Mutating a nanobody against GTP pyrophosphokinase YwaC

The target is GTP pyrophosphokinase YwaC from Lachnospiraceae.

Target sequence: MNEQLLKMNGLSVKILDMLSFESHLGMGYEFTTENIQTYLNDVAGVRIVCAFIYDIYMISDLITQQDDIKVIEIKDYIKNPKSNGYRSYHMIVEIPVFFAKGKTPMRVELQIRTNGMDFWATLEHQLRYKKGIEEMPGYDEISEEILHSARAIIEADNEMQRIKDKIGMFHEI

Starting nanobody, numbered sequentially along the chain: QLQLVESGGGLVQAGGSMRLSCAASRNIRGLKIGWHRQAPGKQRELVAKILVSYEEYADSVKGRFTISRDNTKNTVYLQMNSLKVEDTAVYYCAATNLRRGETYWGQGTQVTVSS

All structures and binding changes here are computed predictions, not experimental observations.

The first candidate carries L51F and V52A in CDR2. Binder L51 rests on target Y54 and M58, and binder V52 on target Y57 and D61. The pair is predicted to leave the nanobody far less able to bind. No reliable pose emerges, though alanine may be too small to replace valine's packing. The starting design remains the parent sequence.

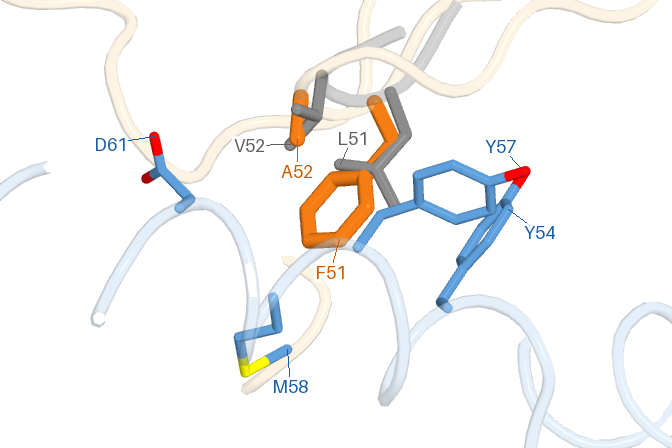
L51F and V52A by target Y54, Y57, M58 and D61, with old side chains gray, new ones orange and target residues blue. Here and below, any dashes link polar atoms that lie close in one sampled model; the discussion ignores those that don't recur across predictions.

Next come S53T in CDR2 and E102R in CDR3. The serine grazes target Y57, D76, K79 and Y89, and the glutamate grazes target E172. This binder is expected to bind about as tightly, so the parent sequence stays. The new residues make the same faint contacts, perhaps too faint for even a charge reversal to matter.

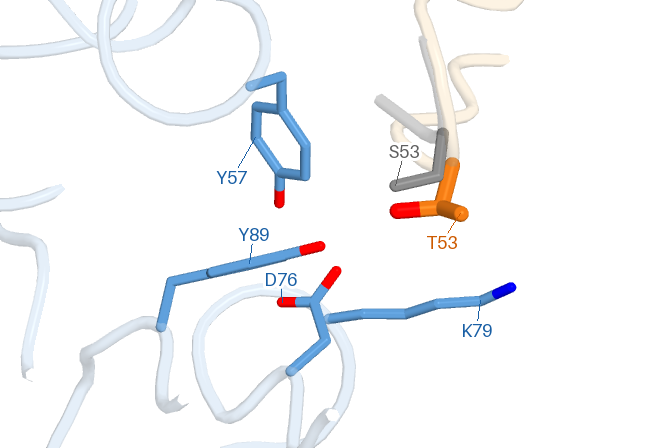
S53T near target Y57, D76, K79 and Y89.

E55M changes a CDR2 glutamate salt-bridged to target K79, and G101N a CDR3 glycine that brushes target G168, M169 and E172. Together they weaken the modelled association and are dropped. The pose is uncertain, but methionine cannot form the salt bridge, which is a plausible cost.

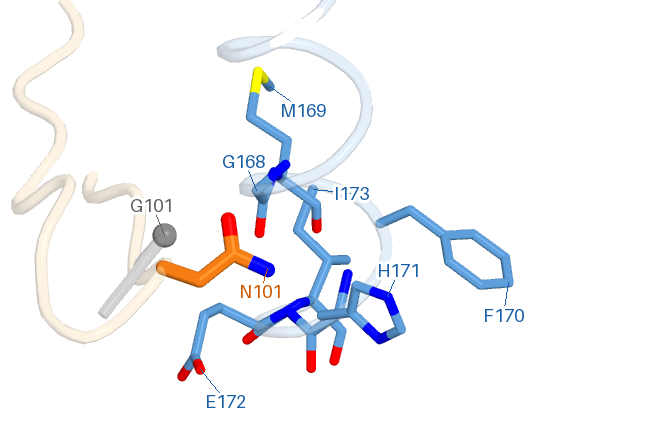
G101N, overlaid on the parent pose, near target G168, M169 and E172.

Another candidate combines K32L in CDR1 with Y54M in CDR2. Binder K32 touches target Y54 and forms a salt bridge with target D165, while the binder's own Y54 lies against target I53, Y54 and Y57. The target is predicted to be engaged better, and this becomes the parent sequence. The leucine only grazes target Y54, and the methionine keeps target Y54 and Y57. These reduced contacts do not explain the gain.

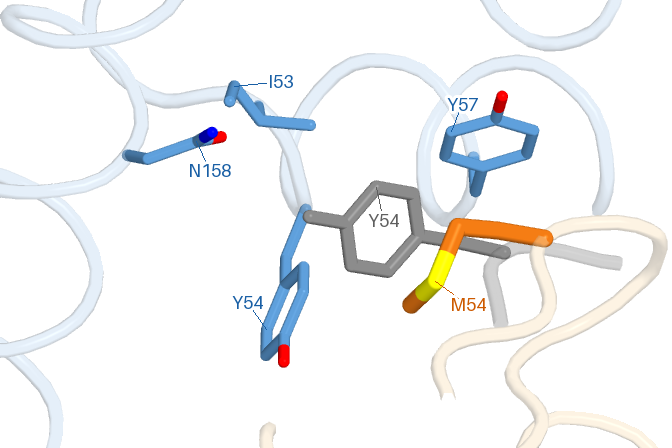
Binder Y54M among target I53, Y54, Y57 and N158.

G30Y replaces a CDR1 glycine just touching target D61, and L98F a CDR3 leucine resting on target Y54. In the modelled complex, this variant binds far less favorably than the parent sequence and is set aside. Both mutations add bulk, but without a dependable pose the cause is unclear.

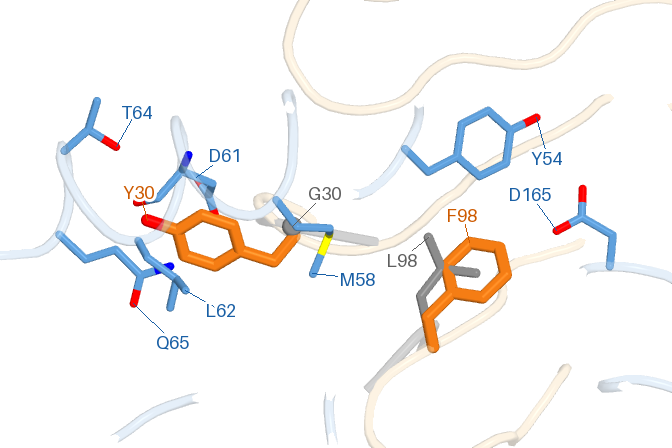
L98F and G30Y, overlaid on the parent pose, near target Y54, M58, D61 and D165.

G30Y is then paired with L51F, whose leucine now sits against target Y54 and Y57. Predicted binding improves, and both mutations carry forward. In a shifted pose, binder Y30 covers target M58, D61 and L62 and hydrogen-bonds to that aspartate, while binder F51 meets target Y54 and M58. Binder L32 gains target D165 and M169, binder R29 moves its hydrogen bond from target T64 to Q65, and binder K49 loses one to target Y54. The rings probably suit this largely nonpolar helix face. Each mutation has also appeared in a much poorer candidate, so its partner seems to matter.

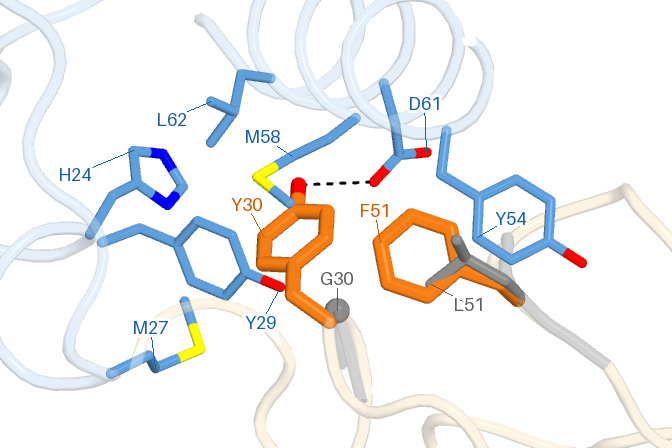
G30Y and L51F near target Y54, M58, D61 and L62, with the old binder overlaid on the new pose.

M54F alters the CDR2 methionine lying on target Y54 and Y57, and T96Y a CDR3 threonine on target G168. The variant is predicted to be less able to bind and is not kept. The phenylalanine adds target I53 and the tyrosine moves to target M169. The pose shifts, however, and among the losses is a backbone hydrogen bond between binder T103 and target H171. The new packing may not repay that disruption.

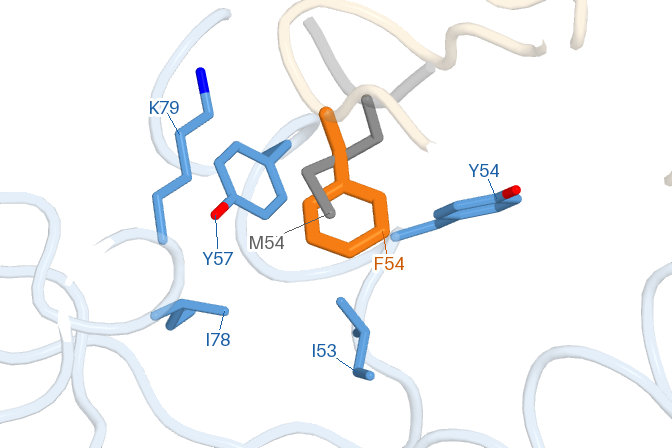
M54F beside target I53, Y54 and Y57.

The next mutations are L32T and G101L. Binder L32 contacts target D165 and M169, and binder G101 skims target G168 and H171. The binder is expected to bind less tightly, leaving the parent sequence unchanged. The new leucine reaches target I167 and G168, but the threonine only brushes target Y54. Packing lost in CDR1 may outweigh that gained in CDR3.

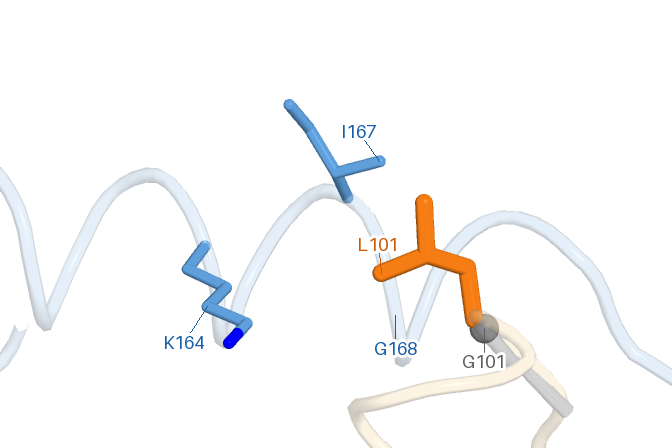
G101L beside target K164, I167 and G168.

Y30I replaces the tyrosine on target M58, D61 and L62, and R100Q a CDR3 arginine with no lasting contact. The pair greatly weakens the computed association and is discarded. No trustworthy pose results, but isoleucine lacks both the ring and the hydroxyl that appear to serve this patch.

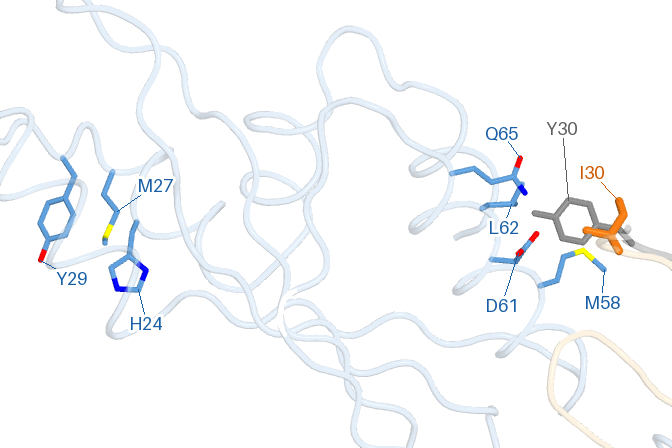
Y30I near target M58, D61, L62 and Q65.

N27T, K49E and L98T span all three CDRs. Binder N27 has no stable contact, K49 forms a salt bridge with target D165, and binder L98 leans on target K164 and D165. The target is predicted to be engaged far worse, so none is retained. The pose is unresolved. Glutamate could repel the target aspartate, and threonine offers less nonpolar surface than leucine.

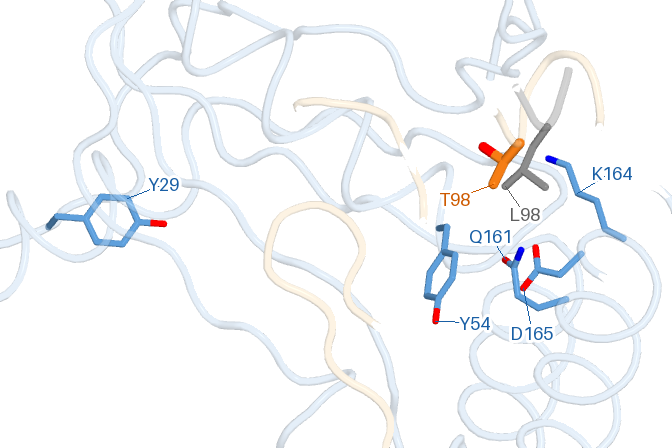
L98T near target Y54, Q161, K164 and D165.

I33V trims a CDR1 residue with no persistent target contact, and accompanies G101N at the glycine skimming target G168 and H171. In the model, this variant binds more favorably, and it becomes the parent sequence. The asparagine settles against both target residues, while the valine stays out of contact. That packing may help, although an indirect effect of valine is possible. The result also casts suspicion on E55M in the earlier pairing with G101N.

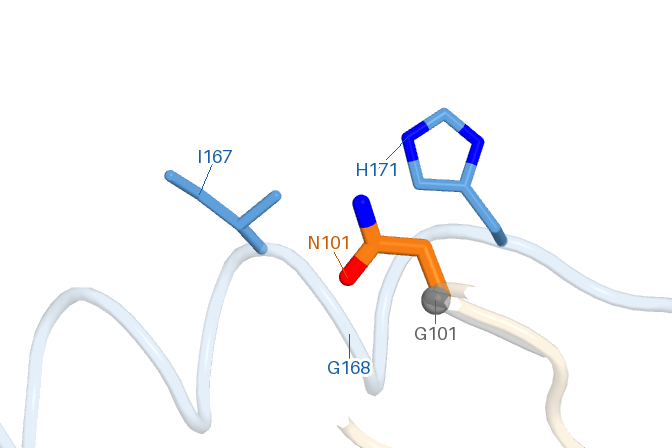
G101N beside target I167, G168 and H171.

V52Q changes the CDR2 valine on target Y57 and D61, and R99F a CDR3 arginine currently without a steady partner. Predicted binding deteriorates sharply, and the parent sequence stands. There is no reliable pose to inspect. Both candidates replacing binder V52 fare badly, suggesting that valine fits well, though neither isolates it.

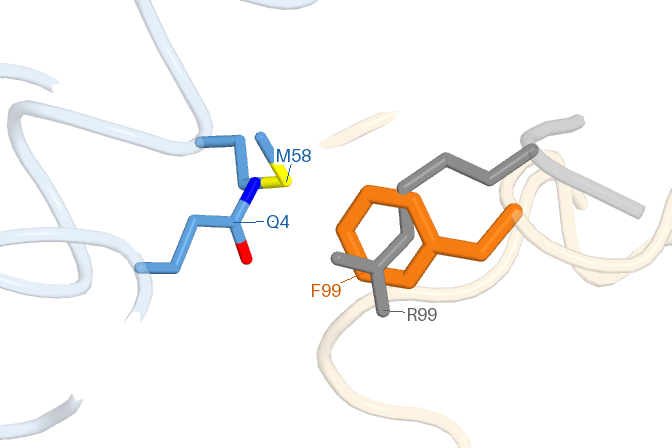
R99F, overlaid on the parent pose, with target Q4 and M58.

T96L, L98F and E102K all lie in CDR3, where the old residues touch target G168, K164 and I173, respectively. The variant is predicted to be better able to bind, and all three carry forward. The pose shifts, with binder L96 against target D165, G168 and F170, binder F98 against target Y54, K164 and D165, and the lysine just reaching target G168. Target F170 also gains packing from binder L32 and a hydrogen bond to its backbone from framework H36. Enclosing that ring plausibly contributes, but no single mutation can take the credit.

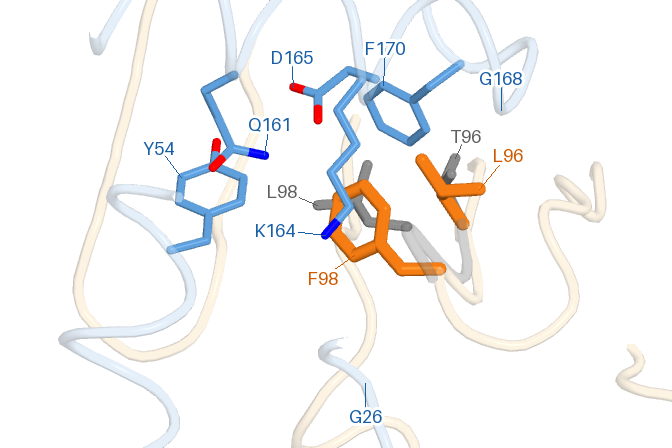
L98F and T96L near target Y54, K164, D165 and F170, with the old binder overlaid on the new pose.

Next are R29K in CDR1 and K49Y in CDR2. The arginine forms a salt bridge with target D61 and a hydrogen bond with Q65. Binder K49 pairs with target D165, touches F170 and hydrogen-bonds to H171. This binder is expected to bind far less tightly and is dropped. Its pose is uncertain, but tyrosine removes a positive charge, and lysine may not reproduce arginine's hydrogen bonding.

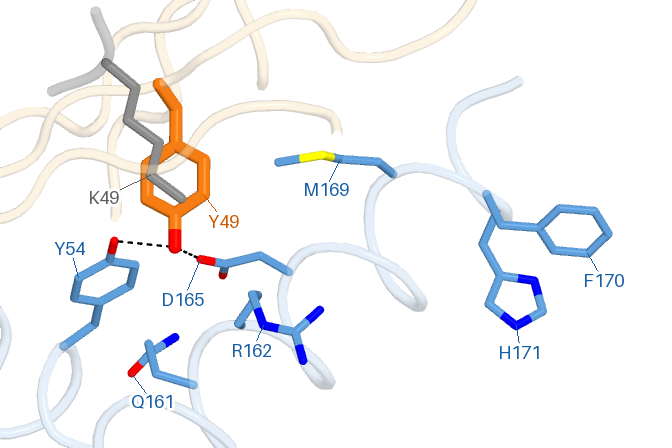
K49Y near target Y54, D165, F170 and H171.

F51I, N101I and T103L come together. The CDR2 phenylalanine rests on target Y54 and M58. In CDR3, the asparagine now only brushes target I167 and G168, while the threonine hydrogen-bonds to the target G168 backbone and touches F170. The mutations greatly weaken the predicted association and are not kept. No clear pose emerges, so losing the ring or the threonine hydroxyl is only a possible explanation.

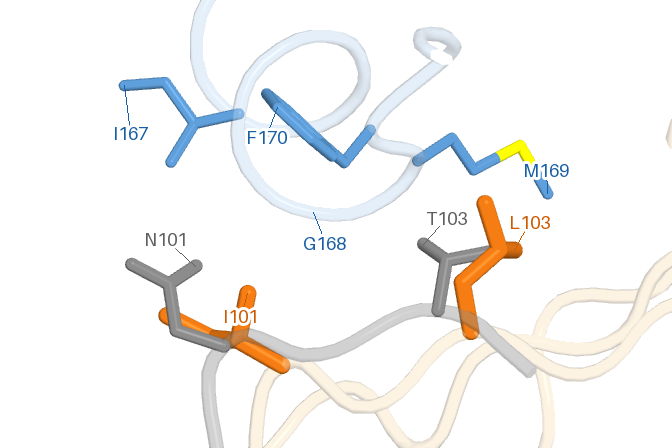
T103L and N101I near target I167, G168, M169 and F170.

Y30V replaces the tyrosine on target M58, D61 and L62, and F98W the phenylalanine on target Y54, K164 and D165. The target is predicted to be engaged far worse than by the parent sequence, which stays. In a shifted pose, valine loses target L62 and the hydrogen bond to D61. Tryptophan keeps target K164 but trades Y54 and D165 for D55 and M58. One side chain may be too small and the other too large.

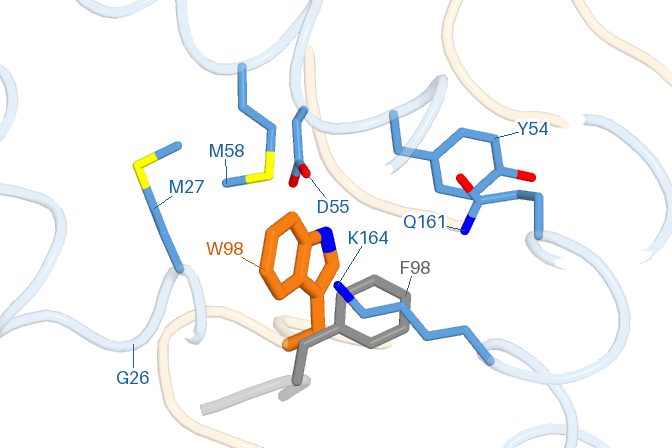
F98W among target Y54, D55, M58 and K164.

The best design overall carries G30Y, K32L, I33V, L51F, Y54M, T96L, L98F, G101N and E102K. It is predicted to bind far better than the start, with a confidently modelled interface.

Final sequence: QLQLVESGGGLVQAGGSMRLSCAASRNIRYLLVGWHRQAPGKQRELVAKIFVSMEEYADSVKGRFTISRDNTKNTVYLQMNSLKVEDTAVYYCAALNFRRNKTYWGQGTQVTVSS

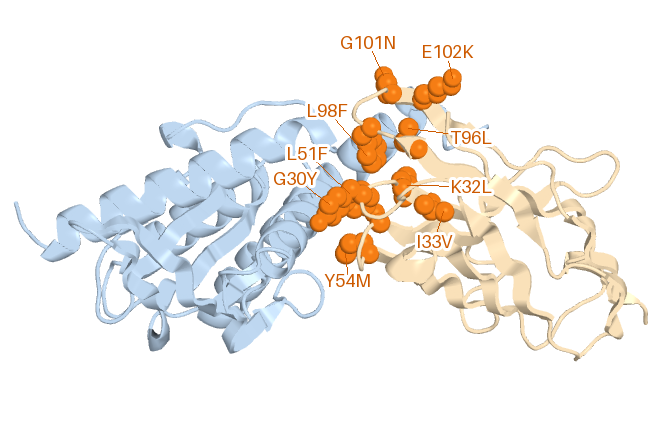
The final complex, with the target pale blue, the binder pale orange and the mutated side chains as orange spheres.

For this target, the predictions favor nonpolar packing on two patches, each supported by a salt bridge. The target helix from Y54 to Q65 suits a binder with arginine at 29 and tyrosine at 30, both bonding to target D61, plus phenylalanine at 51, valine at 52 and methionine at 54. The target stretch from K164 to H171 suits binder leucines at 32 and 96 around target F170, phenylalanine at binder position 98 spanning both patches, and binder K49 opposite target D165. Binder H36 and T103 add hydrogen bonds to the target backbone.

The predictions disfavor candidates that put small branched residues in place of binder Y30, replace V52, remove the positive charge at 49, or go as large as tyrosine at 96 or tryptophan at 98. Every candidate changes several residues, so these preferences are inferences, and a mutation from a poor combination can be worth retrying with different partners.